The surface this binder covers is mostly helical, with one loop glycine at its edge. It is crowded with charge: acidic side chains sit close to basic ones, with a few small or greasy residues between them. The target is a DUF6966 domain-containing protein from Nocardioidaceae, and the binder is an antibody Fv with a heavy chain (HC) and a light chain (LC). Everything here, structures and binding outcomes alike, comes from computation; nothing was measured in a laboratory.

Target: MQEREADERYDRLMVDLKSTCKLLMRYGERHWSDWMDSVRREIEAHDAHGLTRLLQAYGGMGSFNDVYLHPPDAQGGRATESRDNDLLEELRSQIWADATALLKALDRDA

Starting binder, the first baseline: VH: QVQLVQSGAEVKKPGASVKVSCKASGYTFTFPRFHWVRQAPGQGLEWMGEIKLENGDTNYNEKFNTRVTMTRDTSTSTVYMELSSLRSEDTAVYYCVLEERLGDVYVMGYWGQGTTVTVSS VL: DIQLTQSPSFLSASVGDRVTITCSASTSSDDLEWYQQKPGKAPKLLIYTVDSLHSGVPSRFSGSGSGTEFTLTISSLQPEDFATYYCHQAGGDTFTFGQGTKLEIK

A model of the two together, with the target as the first chain:
């Protein structure tokens, strides 16, 4: 992985994790928001354990991949619910791709 | 680079229908969403509705709900807006808009060149 | 049923002036956007989420506000800034533009 590509992936990952935390909190998903913020802080501190921990969220029953955002108001718009769940899917897909690539790059250098 | 290319200008008589197309390219979004926004001469911007490319789900402005139909062709990344029972006040430029993701929100970031529809007897 | 009211509807100013355009919303929001439109062109996003500058937009543009009251400020007008400006409330099932503010050269 080129140094520029790694920097771009790191920067995007940090922005996307922050965006994910905000989106999750808008729907009261405190557990996953706190969890993602925790791994974001580890990665910001350049702790490779943060990348490993982040990727562990994507496996198993009840994992981050299973999260669906339910509007707190039953009269919340159907388009809004669809839009925000699509946003969450795009964020978690991009986060997985960037974290995976960064972790692979660290393993090659080790 | 995202590009939205709309079909050419149309001249219609009252009571007719018009169908405007918008072909998108250069996007990487998994769930592209399109809006149609129109602007009558000398007037402001008016949102008409939205369509999700993947499944064709729509959300229309109630003002147009009985007259507008939005459709799509996923194989060509093209969306369509059809407006029926045209009136002279439907004379406008019709813009196709693709949503852009910025952090934790979507915005109207990518606009087509506009399609002029003139309704006159 | 969201309504956005801009003030003023029309503004005449000189190059180098500082101008402020306001947008009053019927519903509280933190997703207020500002768009610029030049004659014969599609609108262009300037500001999103009240105060975030879109990529490529000059730093003389800034947004502020909260609740139902929002402002767009241009700190030193340039010749290319004479245009019509629209606020927009994004999100939900309803999408609404303000009526526009036409900024003309004095």
């Amino acid at each position: 992985m080129q140094e520029r590509e790694a920097d771009e992936r790191y920067d995007r990952l940090m922005v996307d994790l922050k965006s994910t935390c905000k989106l999750l909190m808008r729907y009261g998903e405190r557990h996953w928001s706190d969890w993602m913020d925790s791994v974001r802080r580890e990665i910001e501190a350049h702790d490779a354990h943060g990348l490993t921990r982040l990727l562990q969220a994507y496996g198993g029953m009840g994992s981050f991949n299973d999260v669906y955002l339910h509007p707190p108001d039953a009269q919340g718009g159907r388009a809004t619910e669809s839009r925000d769940n699509d946003l969450l899917e795009e964020l978690r897909s991009q986060i997985w791709a960037d974290a995976t690539a960064l972790l692979k790059a660290l393993d090659r250098d080790a | 680079q995202v590009q939205l290319v709309q079909s050419g200008a149309e001249v219609k008589k009252p009571g007719a229908s018009v169908k405007v197309s918008c072909k998108a390219s250069g996007y990487t979004f998994t769930f592209p969403r399109f809006h149609w926004v129109r602007q009558a001469p000398g007037q402001g911007l008016e949102w008409m509705g939205e369509i999700k490319l993947e499944n064709g789900d729509t959300n229309y402005n109630e003002k147009f709900n009985t007259r507008v139909t939005m459709t799509r062709d996923t194989s060509t990344s093209t969306v369509y807006m059809e407006l029926s029972s045209l009136r002279s006040e439907d004379t406008a430029v019709y813009y196709c808009v693709l949503e852009e993701r910025l952090g934790d929100v979507y915005v109207m970031g990518y606009w087509g060149q506009g399609t002029t529809v003139t309704v006159s007897s | 049923d969201i309504q956005l009211t801009q003030s003023p509807s029309f503004l005449s100013a000189s190059v180098g002036d500082r101008v402020t355009i306001t947008c009053s919303a019927s519903t509280s929001s933190d997703d207020l956007e500002w768009y610029q439109q030049k004659p014969g062109k599609a609108p262009k996003l300037l500001i999103y989420t009240v105060d975030s500058l879109h990529s490529g937009v000059p730093s003389r543009f800034s947004g502020s506000g909260s609740g139902t009251e929002f402002t767009l400020t241009i700190s030193s007008l340039q010749p290319e800034d004479f245009a019509t400006y629209y606020c927009h409330q994004a999100g939900g099932d309803t999408f609404t533009f303000g009526q526009g503010t036409k900024l003309e050269i004095k």

Numbering runs sequentially along each chain. Binder residues carry the label HC or LC; residues without a label belong to the target.

In the starting model, HC F31 lies against D86, E89 and E90, HC R33 and HC K52 pair with D86, and HC E50 and HC E99 pair with R83. HC D104 reaches R26, and LC D93 lines the edge near G77. Each variant below changes the current baseline, and a mutation is carried forward only when the variant replaces it.

Could A to L at LC position 90 give the binder a tighter hold on the target? A90, in the third LC loop, has no steady contact with it.

Prediction: Yes, a tighter hold, and L90 joins the baseline. The new side chain only grazes T80 and R83, while neighboring LC D93 now also touches A79. The larger greasy side chain probably fills space at the edge of the interface.

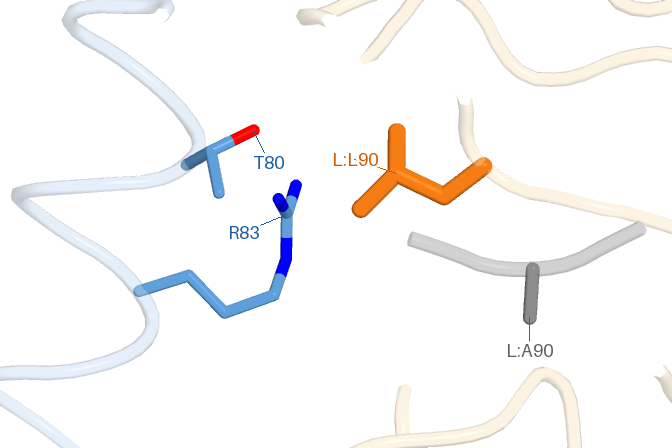
LC A to L at position 90, with the old side chain gray, the new one orange and target residues T80 and R83 blue. Here and below, any dashes link polar atoms that lie close in one sampled model; a bond that most other predictions lack is treated as absent in the text.

True or false: combining F to S at position 31, E to D at position 99 and D to Y at position 104, all in HC, makes the binder a weaker binder of the target. F31 covers D86, E89 and E90, E99 pairs with R83, and D104 touches S19 and K22 and forms a salt bridge with R26.

Prediction: True, it becomes weaker, and the baseline stands. S31 loses its steady contacts, D99 keeps the R83 pairing, and Y104 lies on S19, K22 and R26 without the salt bridge. Serine is probably too small to replace phenylalanine's coverage, though the mutations are not separated here.

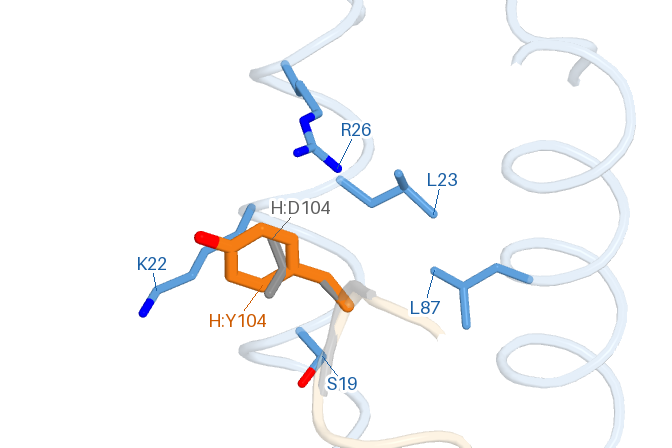
HC D to Y at position 104, near target residues S19, K22, L23, R26 and L87.

True or false: the variant with F to A at HC position 31, E to L at HC position 99 and D to S at LC position 93 would outperform the running best in binding the target. HC F31 and HC E99 have the contacts just described; LC D93 hydrogen-bonds to T80 and to the backbone of R78, A79 and T80.

Prediction: False, it would underperform by a wide margin, so nothing carries over. HC A31 just reaches E90, HC L99 rests on R83, and LC S93 has no steady contact. Losing aromatic bulk and two acidic groups together plausibly hurts, but no single mutation can be blamed.

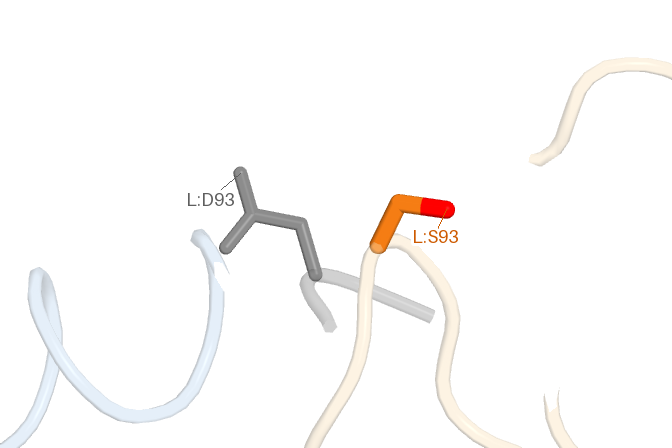
LC D to S at position 93, with the old binder laid onto the new pose and no target residue close enough to be drawn.

Does R to Y at HC position 33 reduce the binder's affinity for the target? R33, in the first HC loop, forms a salt bridge with D86 and a hydrogen bond to S82, and lies against R83 despite the like charges.

Prediction: Yes, it reduces it, and R33 stays. Y33 still hydrogen-bonds to S82 and D86 and covers R83. What goes is the full charge pairing with D86, along with some LC contacts near A79 and T80, which may be the cost in this context.

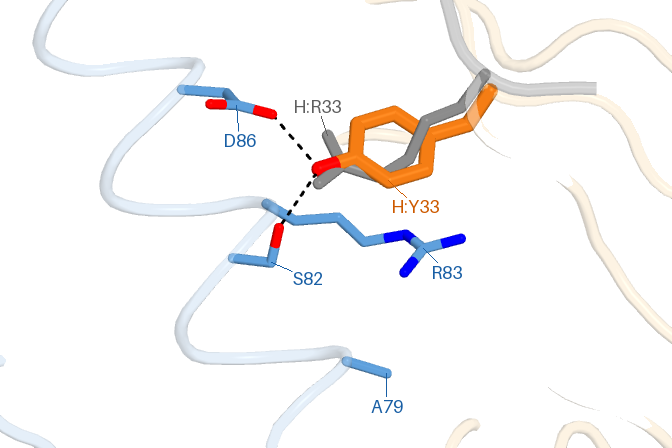
HC R to Y at position 33, near target residues A79, S82, R83 and D86.

Give me a call on D to L at LC position 93: keep, cut, or indifferent? D93 touches G77 and A79 and hydrogen-bonds to T80 and to the backbone of R78, A79 and T80.

Prediction: Cut; binding worsens greatly, and the baseline is unchanged. L93 keeps only a greasy contact with A79. Leucine's side chain cannot form hydrogen bonds, so that whole network disappears.

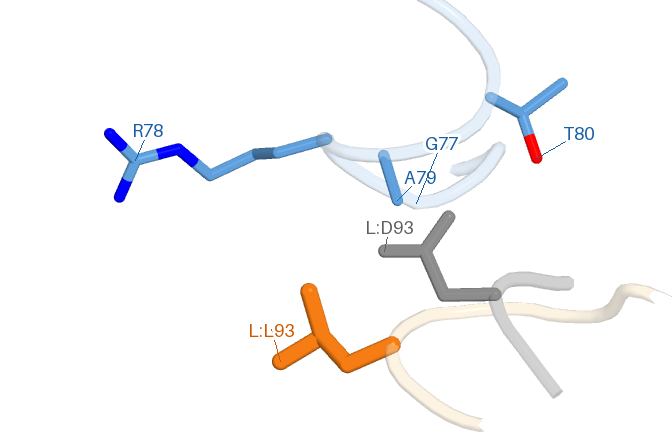
LC D to L at position 93, near target residues G77, R78, A79 and T80.

Could D to Q at LC position 93 give the binder a tighter hold on the target, since glutamine is polar too? The D93 it replaces has the same hydrogen-bond network as before.

Prediction: No, a looser hold, and D93 remains. Q93 finds no steady contact. Polarity alone seems insufficient; the shorter, charged aspartate appears to suit this spot better.

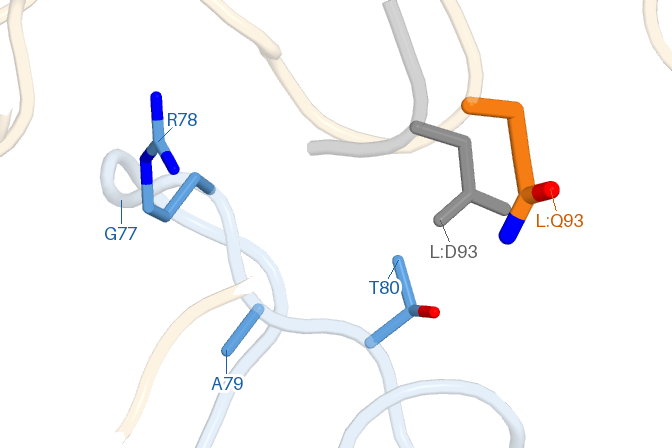
LC D to Q at position 93, near target residues G77, R78, A79 and T80.

True or false: R to K at HC position 33 makes the binder a weaker binder of the target. R33 pairs with D86, hydrogen-bonds to S82 and lies against R83.

Prediction: True, it becomes weaker, so the baseline holds. K33 keeps the D86 salt bridge and the uneasy closeness to R83, but loses the S82 bond and its cover over R83. Keeping the charge without arginine's other contacts is probably not enough.

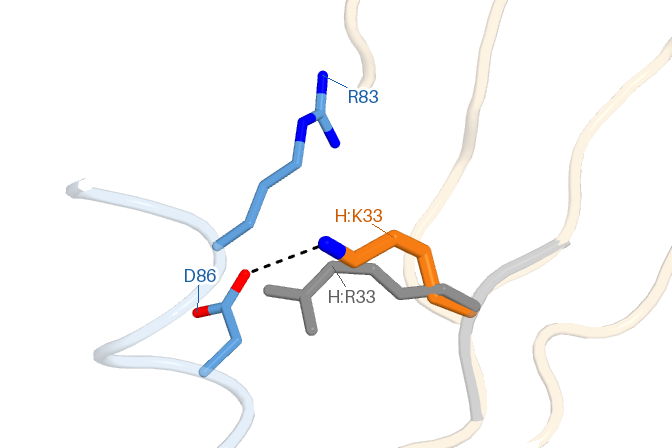
HC R to K at position 33, with the old binder laid onto the new pose, near target residues R83 and D86.

True or false: the variant with G to P at HC position 103, Y to F at HC position 106 and L to M at LC position 90 would outperform the running best in binding the target. HC G103 brushes S19, L87 and L91, HC Y106 covers R83 and L87 and hydrogen-bonds to E90, and LC L90 grazes T80 and R83.

Prediction: False, it would fall far short, and all three are dropped. HC P103 moves against V15, HC F106 touches D86 and L87, and LC M90 rests on R83. Phenylalanine lacks the hydroxyl behind the E90 bond, and proline may reshape the loop; the shares are unknown.

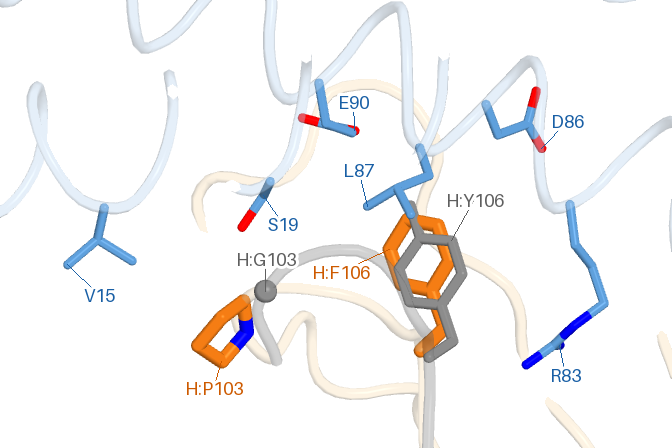
HC Y to F at position 106 and G to P at position 103, near target residues V15, S19, R83, D86, L87 and E90.

Does combining K to A at HC position 52, G to Q at HC position 103 and F to E at LC position 95 reduce the binder's affinity for the target? HC K52 pairs with D86, HC G103 makes only light contacts, and LC F95 lies on R83.

Prediction: Yes, it reduces it severely, and the baseline survives. The model finds no placement it can trust, so no new contacts can be read. Removing lysine's charge opposite D86 is a plausible contributor, not a proven one.

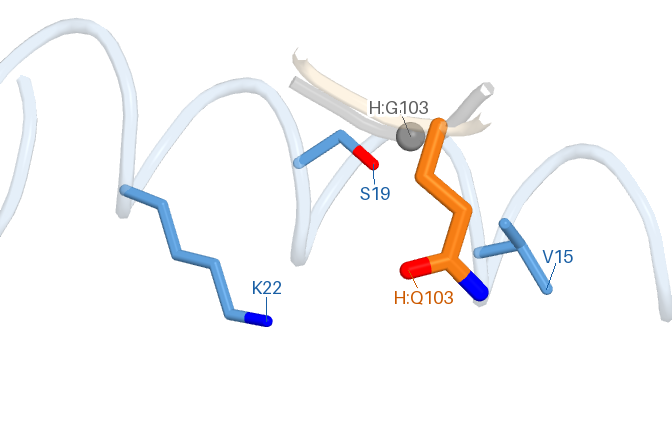
HC G to Q at position 103, near target residues V15, S19 and K22.

Give me a call on R to Y at HC position 33, D to K at HC position 104 and L to F at LC position 90 together: keep, cut, or indifferent? HC R33 pairs with D86, HC D104 with R26, and LC L90 grazes T80 and R83.

Prediction: Cut; binding worsens greatly, and none is retained. HC Y33 hydrogen-bonds to S82 and D86, LC F90 rests on A79, and HC K104 hardly meets S19. A lysine facing basic K22 and R26 likely suffers charge repulsion, though the three changes act together.

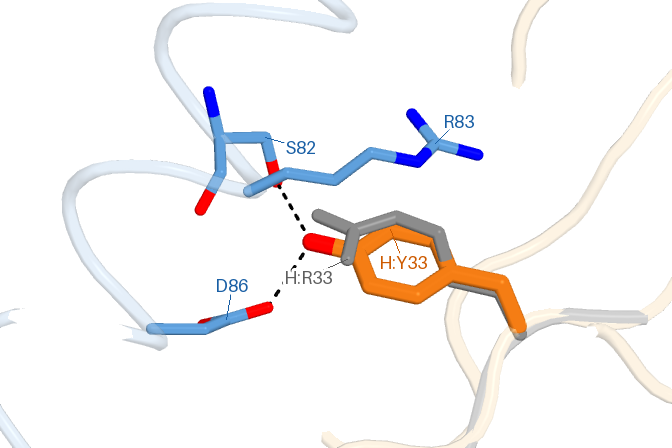
HC R to Y at position 33, with the old binder laid onto the new pose, near target residues S82, R83 and D86.

Could F to K at HC position 31, D to Y at HC position 104 and S to T at LC position 52 give the binder a tighter hold on the target? HC F31 covers D86, E89 and E90, HC D104 pairs with R26, and LC S52 has no steady contact.

Prediction: No, a looser hold, so the baseline stays put. HC K31 gains a salt bridge with D86 but no longer reaches E89 or E90; HC Y104 covers S19, K22 and R26; LC T52 remains idle. The new charge pair may not repay the lost aromatic coverage.

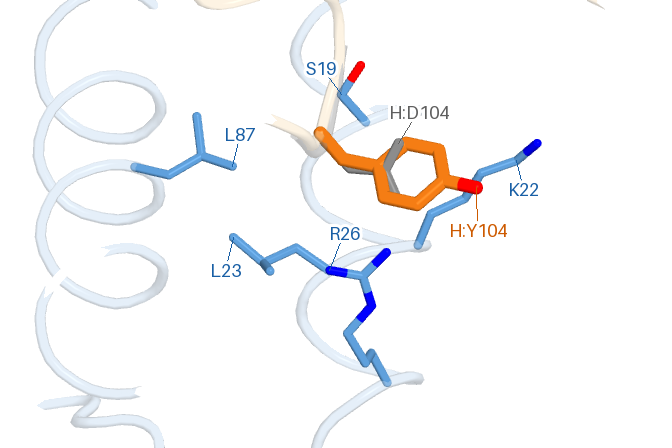
HC D to Y at position 104, near target residues S19, K22, L23, R26 and L87.

True or false: joining T to K at HC position 30, R to Y at HC position 101 and F to W at LC position 95 makes the binder a weaker binder of the target. HC T30 has a backbone hydrogen bond to E90, HC R101 pairs with D16 and E90 and touches L87, and LC F95 lies on R83.

Prediction: True, it becomes weaker, and the baseline is kept. HC K30 gains a salt bridge with E89, HC Y101 covers L87 and E90 but loses both charge pairs, and LC W95 still lies on R83. The contacts do not show which change costs most.

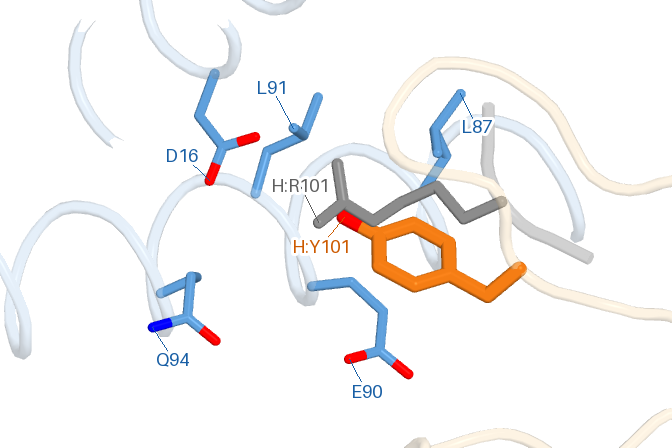
HC R to Y at position 101, near target residues D16, L87, E90, L91 and Q94.

True or false: the variant with T to K at HC position 30, R to I at HC position 101 and D to R at LC position 30 would outperform the running best in binding the target. HC T30 and HC R101 start with the contacts just given, and LC D30 has no steady one.

Prediction: True, it would outperform it, and all three mutations enter the baseline. HC K30 pairs with E89 and hydrogen-bonds to S93, HC I101 rests on L87 and E90, and LC R30 lies on R26 despite the like charge. Lysine's charge suits the acidic E89, but the gain belongs to the set.

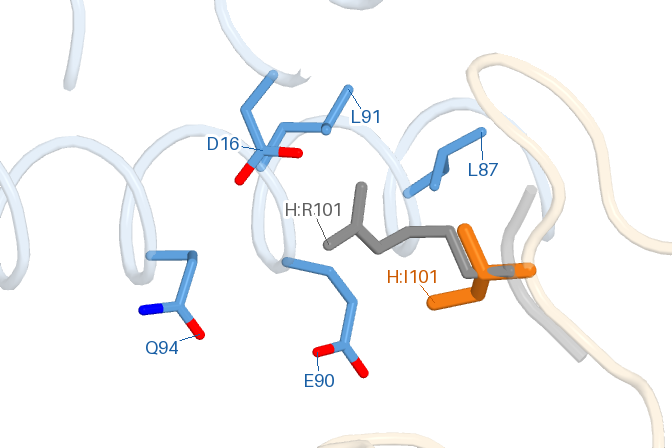
HC R to I at position 101, near target residues D16, L87, E90, L91 and Q94.

Does D to Y at HC position 104, tried alone on the new baseline, reduce the binder's affinity for the target? D104 pairs with R26 and touches S19 and K22.

Prediction: No, it leaves it about as is, and D104 stays in the baseline. Y104 spreads over S19, K22, L23 and R26. Broader aromatic contact probably offsets the lost salt bridge.

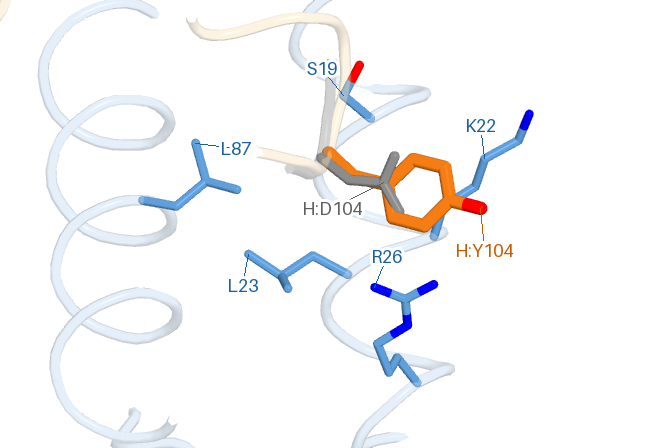
HC D to Y at position 104, near target residues S19, K22, L23, R26 and L87.

Give me a call on R to Y at HC position 33, E to L at HC position 99 and S to T at LC position 52: keep, cut, or indifferent? HC R33 pairs with D86 beside R83, HC E99 pairs with R83, and LC S52 touches nothing steadily.

Prediction: Keep; binding improves, and all three become part of the baseline. HC Y33 covers R83 and D86 and hydrogen-bonds to D86, HC L99 only skims R83, and LC T52 stays idle. Tyrosine removes a like charge beside R83, which may help here, although the same swap alone lost earlier.

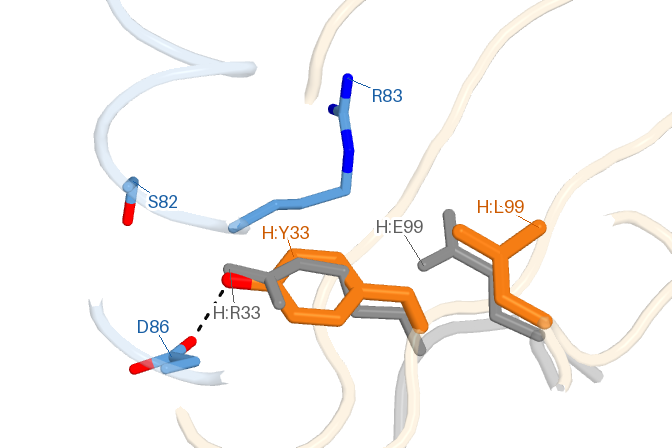
HC R to Y at position 33 and E to L at position 99, near target residues S82, R83 and D86.

Could Y to E at HC position 33 give the binder a tighter hold on the target? Y33 covers R83 and D86 and hydrogen-bonds to D86.

Prediction: No, the hold stays similar, and Y33 is retained. E33 lies on R83 and forms a salt bridge with it, but loses the D86 contacts. One favorable pairing seems to stand in for another.

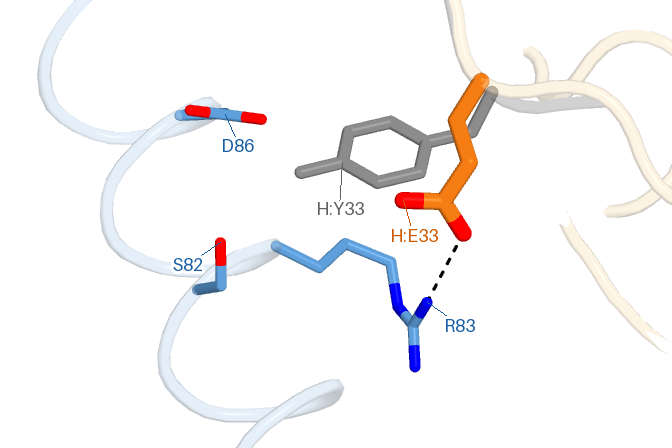
HC Y to E at position 33, near target residues S82, R83 and D86.

True or false: F to L at position 29, Y to F at position 33 and G to I at position 103, all in HC, make the binder a weaker binder of the target. F29 grazes E90, Y33 bonds to D86 and covers R83, and G103 brushes S19, L87 and L91.

Prediction: True, it becomes weaker, and the baseline stands. L29 rests on E90, F33 touches only D86, and I103 lies on K22 with a backbone hydrogen bond to S19. Losing tyrosine's hydroxyl, and with it the D86 hydrogen bond, may contribute, but the changes are not isolated.

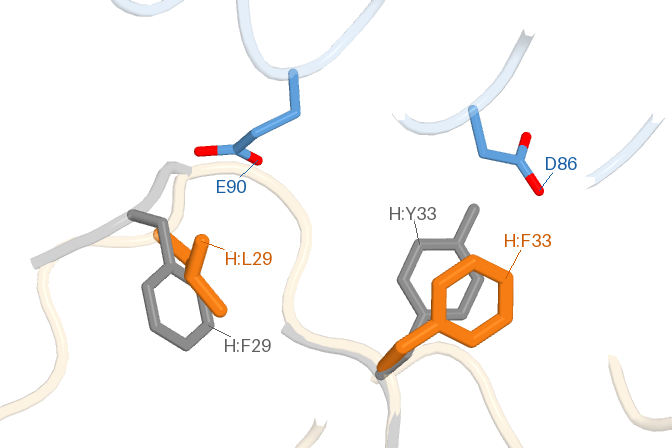
HC Y to F at position 33 and F to L at position 29, with the old binder laid onto the new pose, near target residues D86 and E90.

The best design overall is therefore the baseline set by the variant with HC Y33, HC L99 and LC T52, which also carries HC K30, HC I101, LC R30 and LC L90. It is predicted to bind far better than the starting binder, with a confidently modeled interface.

Final binder: VH: QVQLVQSGAEVKKPGASVKVSCKASGYTFKFPYFHWVRQAPGQGLEWMGEIKLENGDTNYNEKFNTRVTMTRDTSTSTVYMELSSLRSEDTAVYYCVLLEILGDVYVMGYWGQGTTVTVSS VL: DIQLTQSPSFLSASVGDRVTITCSASTSSRDLEWYQQKPGKAPKLLIYTVDTLHSGVPSRFSGSGSGTEFTLTISSLQPEDFATYYCHQLGGDTFTFGQGTKLEIK

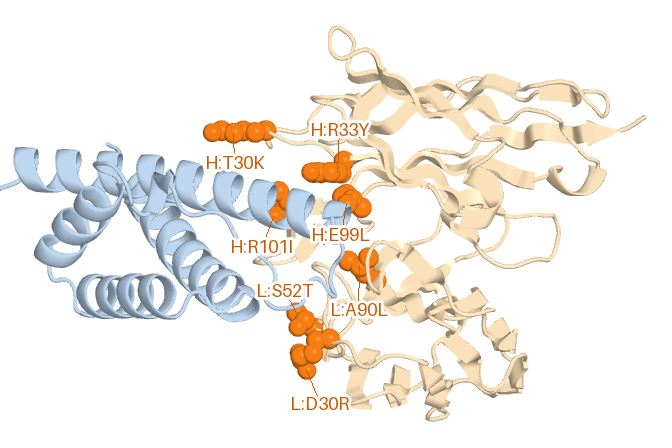
The whole final complex, with the target pale blue, the binder pale orange and the side chains that differ from the start shown as orange spheres.

What does this target want from a binder? The predictions most clearly favor aspartate at LC position 93, where leucine and glutamine each lose when tried alone. LC position 90 favors leucine over alanine.

Around the acidic D86, E89 and E90, they favor an aromatic at HC position 31 and lysines at HC positions 30 and 52, though these rest on combined changes. HC position 33 depends on its surroundings: arginine beats lysine and tyrosine early on, while tyrosine and glutamate are level later. A side chain with a polar partner in D86 or R83 is the sensible choice.

Near K22 and R26, HC position 104 accepts aspartate or tyrosine; lysine looks risky. Keeping HC G103, HC Y106 and LC F95 is the cautious course, since every variant that altered them lost, always in company. Above all, avoid trading the LC D93 hydrogen bonds for grease, or stripping the aromatic cover from the acidic patch.